# Side-chain replacements in a nanobody designed against a Nonlabens DUF695 protein

The target was a DUF695 domain-containing protein from Nonlabens.

Target sequence, possibly a single domain of the protein: MADQIYLEDFDYFNGAKVLHYHEFATPQEVKDEFLTTLEIHALAICDYAGEETMLFYFNDDLDIVMEKEFMIPGQAKEDAATDFPGIDIQWKNK

Starting nanobody, numbered sequentially along the chain: EVQLVESGGGLVQPGGSLRLSCAASGFTFSRYRMGWFRQAPGQEREFVALILAFSDNTDYSDSAKGRFTISRDNAKNTVYLQMNSLKPEDTGVYFCAAKRPTVERFAPENIDYWGQGTQVTVSS

Modelled complex:
């Protein structure tokens, strides 16, 4: 119990405030634009103080392994749904 | 004013090595995907290497894999391309490129900022 790190314990990543997050019960896979497969354990939608919205993709150590920029959180949620077809992402709010 | 200034190009024999540098200013360097493209005479700019903004994960063209290494130093606002085992077909102008991490691909038509380019010539 002592060494487990959870996304719910973080309010910020790289200076961006966490708005929504989702931790996958089973690791998922996504491909980057060069077809490299990334193993994804969690997602966060974060905001840079009223500027852009970021969708961050995390490995099991909560390191960011991929990121995308959007104008608003709804676009990030829509894009995440396309990356994980068949997965019902249930975003938790912070 | 945004600037990307490449250096480190030159003439090298086949099998040799070069290290390119790209010094960036005028934007928040750590928030941008950085990469390299190259262009041979009469050809379109082609992708060489990409390093992501937040994870430092990297991707390479098929021709670059195993020979080239991209890296970045956010403290120095600089991206590097270490090129080993150079071949004549690597000859061209190498351009530093910066792109916000929007959903568009890291492709020439989507690049936000370009450097002026540095010449790499691989010839016996």

Every structure and outcome described here was predicted by computation, and none came from a measurement.

## 1. Glycine in place of Val103

Glycine in place of Val103, in the nanobody's CDR3 loop, gave a large predicted loss. The valine had rested against target Phe70, whereas the variant could not be placed reliably on the target. Glycine has no side chain to cover an aromatic ring and also loosens the backbone, so either effect may have contributed.

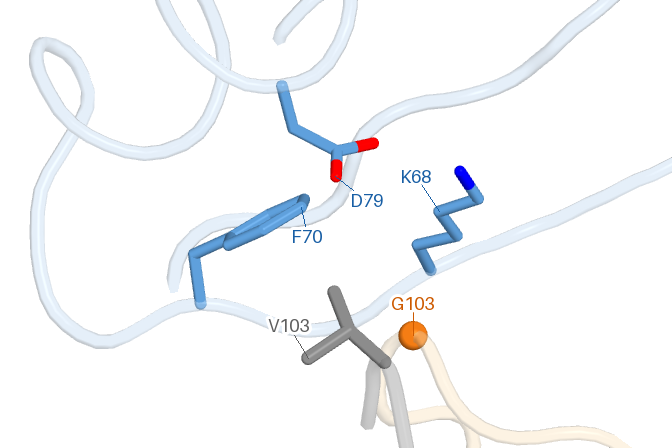
Glycine (orange) in place of binder Val103 (gray), with target Lys68, Phe70 and Asp79 in blue. In every panel, a dashed line is a polar contact in that particular model; some don't hold up in repeat predictions, and the text doesn't count them.

## 2. Glycine in place of Pro101

A large predicted loss followed when glycine took the place of Pro101 in CDR3. The proline had lain against target Glu67 and shared a main-chain hydrogen bond with target Glu69. No dependable model of the new complex emerged. Proline's ring restricts the backbone, and it probably held the loop in shape to pair with that target strand.

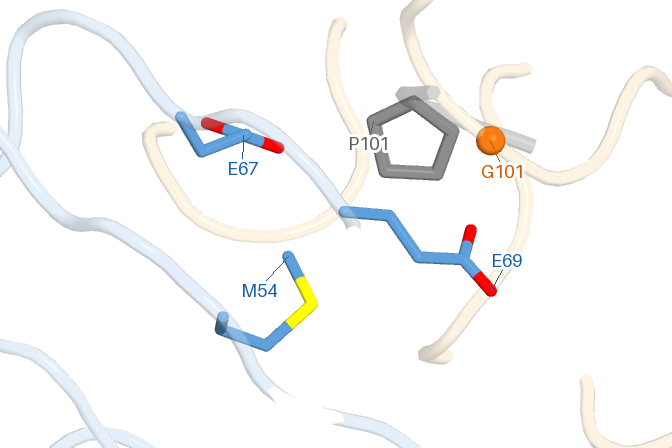
Glycine in place of binder Pro101, with target Met54, Glu67 and Glu69.

## 3. Glutamine in place of Arg31

With glutamine in place of Arg31 in CDR1, the predicted loss was large. Arginine had leaned on target Tyr48 and formed a salt bridge with target Glu52, and without it the binding geometry was uncertain. Glutamine can form hydrogen bonds but is shorter and neutral, which suggested that charge, reach or both mattered here.

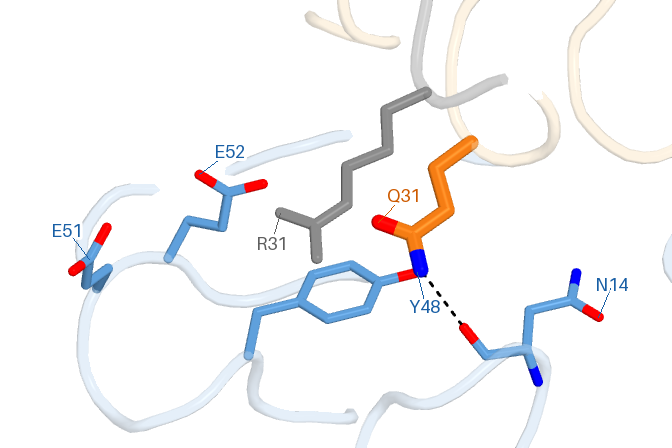
Glutamine in place of binder Arg31, with target Asn14, Tyr48, Glu51 and Glu52.

## 4. Valine in place of Ser55

Valine in place of Ser55, in CDR2, produced a predicted loss. The serine had sat against target Val65, but the variant's position was too uncertain for contacts to be assigned. Although valine might seem a natural partner for a hydrophobic neighbour, its branching or its lack of a hydroxyl may have suited this loop poorly.

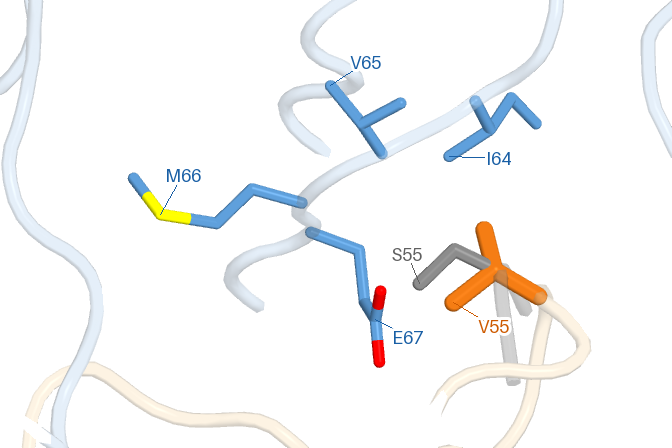
Valine in place of binder Ser55, with target Ile64, Val65, Met66 and Glu67.

## 5. Isoleucine in place of Leu52

The variant with isoleucine in place of Leu52 in CDR2 showed a predicted loss. Leucine had only grazed target Val65 and Glu67, and the variant had no well-defined placement, so contacts explained little. The two residues are isomers, and moving the branch closer to the backbone may have disturbed the loop.

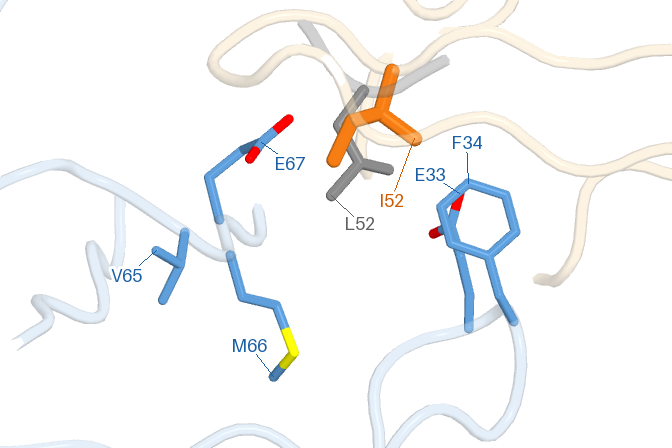
Isoleucine in place of binder Leu52, with target Glu33, Phe34, Val65 and Glu67.

## 6. Lysine in place of Ala53

Putting lysine in place of Ala53 in CDR2 led to a large predicted loss. Alanine had made glancing contact with target Glu67. Lysine could in principle pair with that acid, but no trustworthy arrangement of the complex was found. There may have been too little room for a long side chain, whatever its charge.

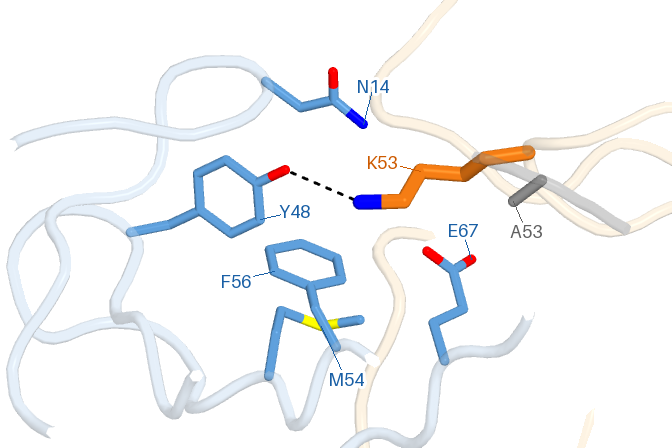
Lysine in place of binder Ala53, with target Tyr48, Met54, Phe56 and Glu67.

## 7. Glutamate in place of Ser55

Glutamate in place of Ser55 in CDR2 brought a large predicted loss. In the parent sequence, serine had touched target Val65; how the variant would sit was unresolved. A longer, charged side chain may have been hard to accommodate beside that nonpolar residue, and nearby target Asp63 could have repelled it.

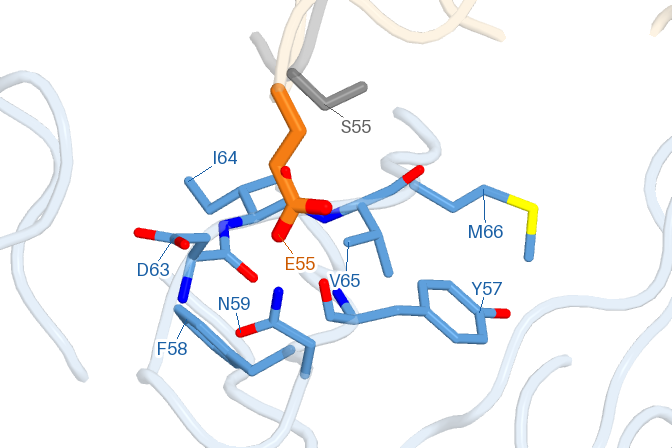
Glutamate in place of binder Ser55, overlaid on the parent's pose, with target Asp63, Ile64, Val65 and Met66.

## 8. Glutamate in place of Arg31

For glutamate in place of Arg31 in CDR1, the outcome was a large predicted loss. Arginine had engaged target Tyr48 and Glu52, while the variant lacked a credible binding orientation. The reversed charge would have faced target Glu51 and Glu52. Since neutral glutamine had also fared badly, losing arginine was probably damaging even without repulsion.

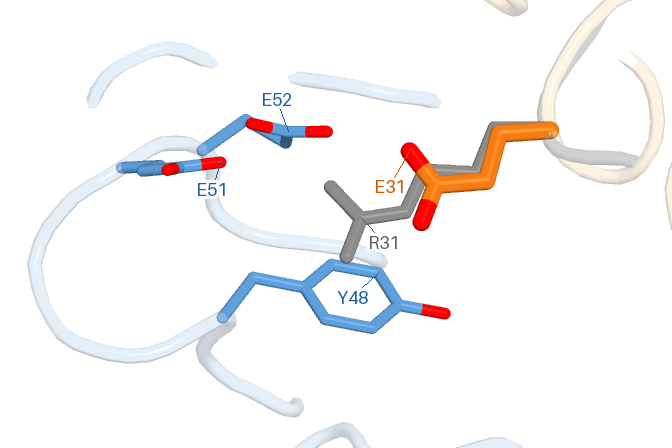
Glutamate in place of binder Arg31, overlaid on the parent's pose, with target Tyr48, Glu51 and Glu52.

## 9. Lysine in place of Thr102

Lysine in place of Thr102, in CDR3, resulted in a predicted loss. Threonine had lain against target Glu69. The variant was not modelled with enough certainty to show whether lysine reached that acid. An opposite charge was apparently insufficient, perhaps because an exposed salt bridge often repays little of the cost of ordering a flexible side chain.

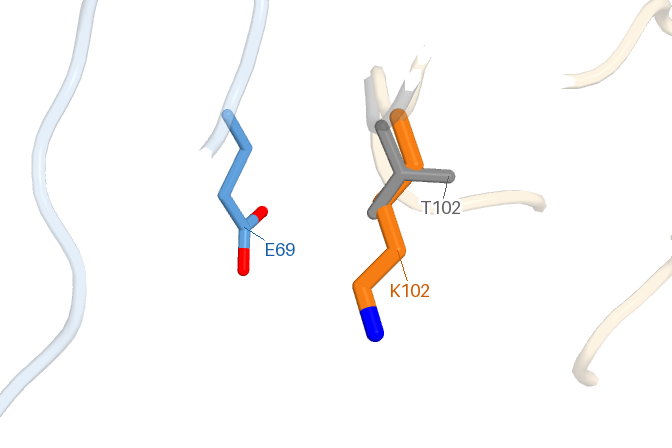
Lysine in place of binder Thr102, with target Glu69.

## 10. Arginine in place of Val103

A predicted loss came with arginine in place of Val103 in CDR3. Valine had covered target Phe70, and the variant's contacts could not be established. The setback was smaller than with glycine, possibly because arginine's hydrocarbon stem retained some nonpolar character. Both results were consistent with a preference for a compact hydrophobic residue.

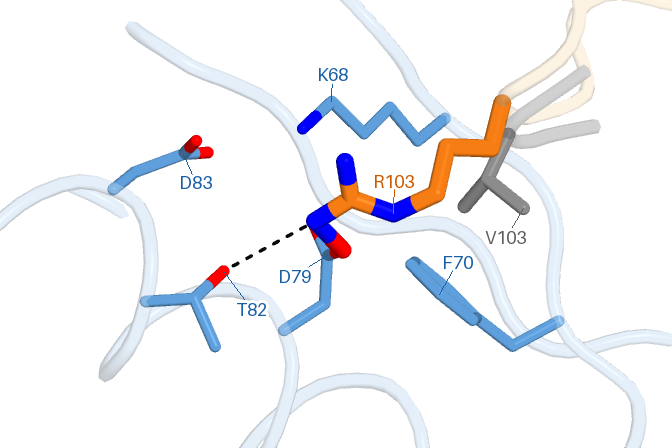
Arginine in place of binder Val103, with target Lys68, Phe70, Asp79 and Asp83.

## 11. Tyrosine in place of Phe106

Tyrosine in place of Phe106 in CDR3 left the prediction essentially unchanged. Both residues formed a hydrogen bond to target Glu33 through their backbone, an interaction that an extra ring hydroxyl would not be expected to alter. The replacement was not kept, and the starting design remained the parent sequence.

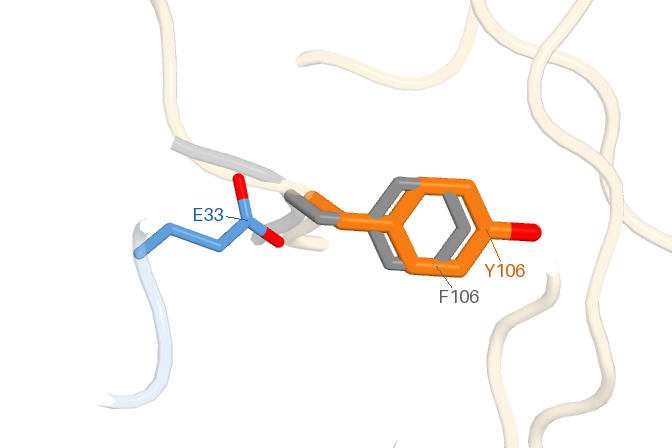
Tyrosine in place of binder Phe106, with target Glu33.

## 12. Serine in place of Thr102

Serine in place of Thr102 in CDR3 caused a large predicted loss. Threonine had contacted target Glu69, whereas the variant yielded no reliable complex. Serine keeps the hydroxyl and lacks only a methyl group. Taken with the lysine result, this hinted that threonine's branched shape supported the contact or the loop's conformation.

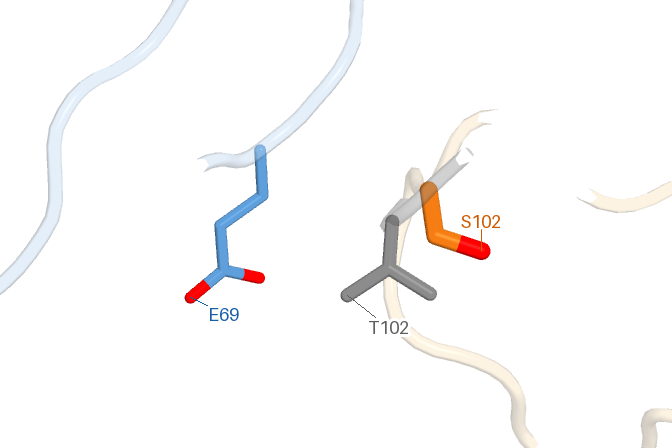
Serine in place of binder Thr102, with target Glu69.

## 13. Valine in place of Asp59

With valine in place of Asp59 in CDR2, the predicted gain was large. Aspartate had touched target Phe34 while holding its negative charge close to target Asp32. Valine kept the Phe34 contact, and probably helped by removing the repulsion and offering the ring a nonpolar partner.

Contacts shifted elsewhere too. Binder Leu52 settled against target Val65 and Glu67, and binder Phe54 no longer rested on target Asn14. Binder Arg33 lay against target Glu67 but gave up its salt bridge and its hydrogen bond to that residue's backbone. This variant became the parent sequence.

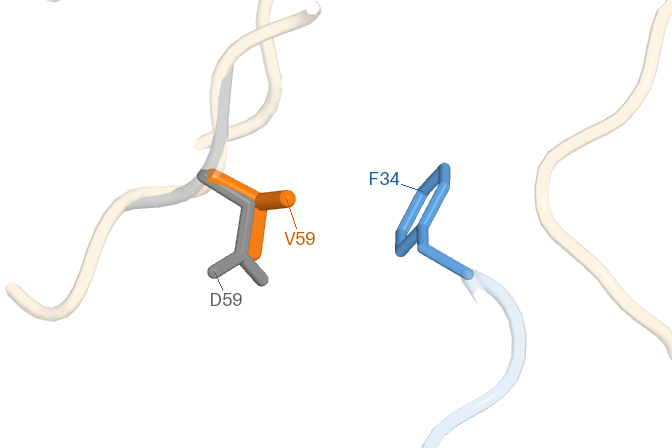
Valine in place of binder Asp59, with the earlier binder overlaid on the new pose and target Phe34 shown.

## 14. Glycine in place of Ala53

Glycine in place of Ala53 in CDR2 gave a large predicted loss against the new parent sequence. Both residues hydrogen-bonded to target Glu67 through their backbone. Binder Arg33 lost its packing against Glu67 while binder Phe54 gained such a contact, and binder Asn57 gained a hydrogen bond to the backbone of target Ile64. These exchanges did not explain the size of the loss, though glycine may have made the loop too flexible.

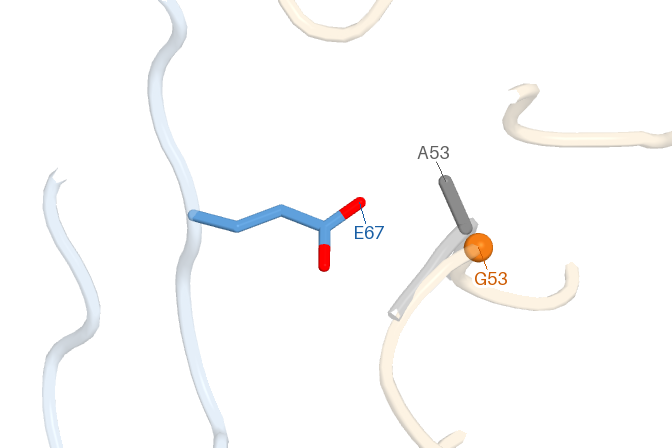
Glycine in place of binder Ala53, with target Glu67.

## 15. Aspartate in place of Ser55

The variant carrying aspartate in place of Ser55 in CDR2 showed a large predicted loss. In the current parent sequence, serine nestled against target Ile64 and hydrogen-bonded to its backbone. Aspartate preserved both interactions but brought a negative charge near target Asp63. Repulsion was therefore a likely cause, in keeping with the earlier glutamate result.

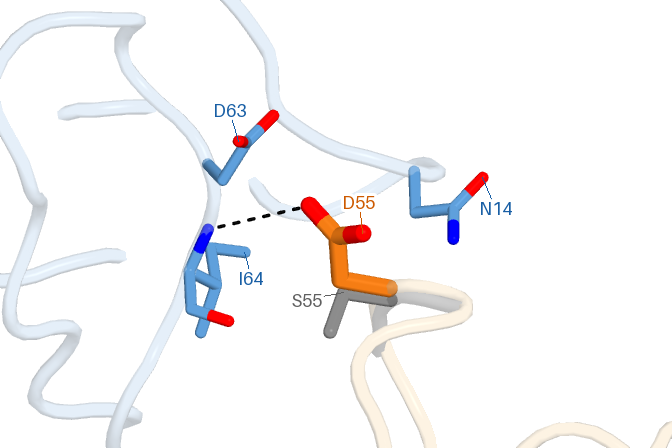
Aspartate in place of binder Ser55, with target Asn14, Asp63 and Ile64.

## 16. Tyrosine in place of Ser55

A large predicted loss accompanied tyrosine in place of Ser55 in CDR2. Tyrosine lay against target Asp63 and Ile64, but serine's hydrogen bond to the Ile64 backbone was gone. With valine, glutamate, aspartate and tyrosine all falling short, this position appeared to need a small, uncharged residue capable of hydrogen bonding.

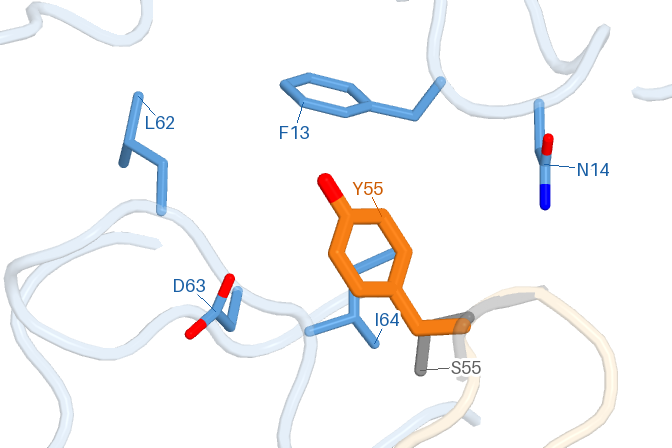
Tyrosine in place of binder Ser55, with target Phe13, Asn14, Leu62, Asp63 and Ile64.

## 17. Phenylalanine in place of Asn57

Phenylalanine in place of Asn57, in CDR2, produced a predicted gain. The old and new residues both sat against target Val65, so the partner stayed the same while the chemistry changed. An aromatic ring probably matched that hydrophobic side chain better than a polar amide had. The replacement joined Val59 in the parent sequence.

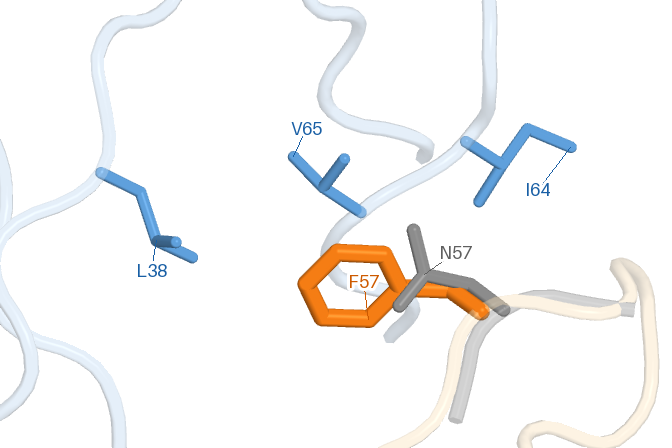
Phenylalanine in place of binder Asn57, with target Leu38, Ile64 and Val65.

## 18. Threonine in place of Arg105

Threonine in place of Arg105 in CDR3 made no appreciable difference to the prediction. Arginine had merely brushed target Glu33, without forming a salt bridge, which may explain why its charge was dispensable. Threonine made fuller contact with Glu33 to no evident benefit and was not carried forward.

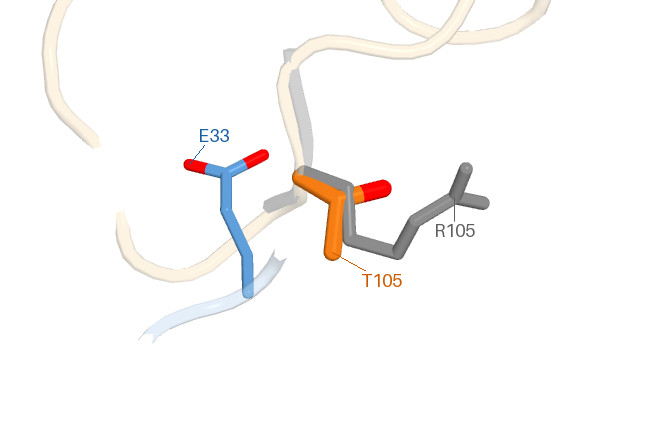
Threonine in place of binder Arg105, with target Glu33.

## The final design and what the target favored

The best design carried valine in place of Asp59 and phenylalanine in place of Asn57. It showed a large predicted gain over the start, and its interface was modelled with confidence.

Final nanobody: EVQLVESGGGLVQPGGSLRLSCAASGFTFSRYRMGWFRQAPGQEREFVALILAFSDFTVYSDSAKGRFTISRDNAKNTVYLQMNSLKPEDTGVYFCAAKRPTVERFAPENIDYWGQGTQVTVSS

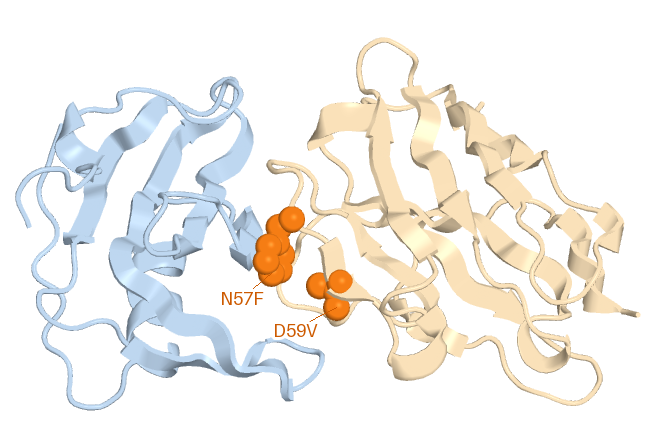
The whole final complex, with the target in pale blue, the binder in pale orange and the replaced side chains, Phe57 and Val59, as orange spheres.

The predictions favored nonpolar side chains opposite the target's hydrophobic residues. Binder Phe47, Leu50 and Val59 gathered around target Phe34, binder Leu52 and Phe57 met target Val65, and binder Val103 covered target Phe70. Both gains came from making an existing contact more hydrophobic. Binder Phe54 also rested on target Tyr48, Met54 and Phe56, although it was never varied.

Positive charge was favored where it had a defined partner. In the final model, binder Arg31 paired with target Glu51 and Glu52. Two untested binder arginines also formed salt bridges, Arg100 with target Glu52 and Glu69, and Arg33 with target Glu33. Simply adding positive charge at binder position 53, 102 or 103 brought predicted losses, despite the target's many acids.

Along the target segment from Ile64 to Glu69, the predictions favored compact or conformationally restrained binder residues: alanine at 53, serine at 55, proline at 101 and, at least in the starting design, threonine at 102. They argued against glycine at binder positions 53, 101 and 103, against bulky side chains at 53 and 55, and against acidic residues at 31, 55 and 59, each of which lay near a negative charge on the target.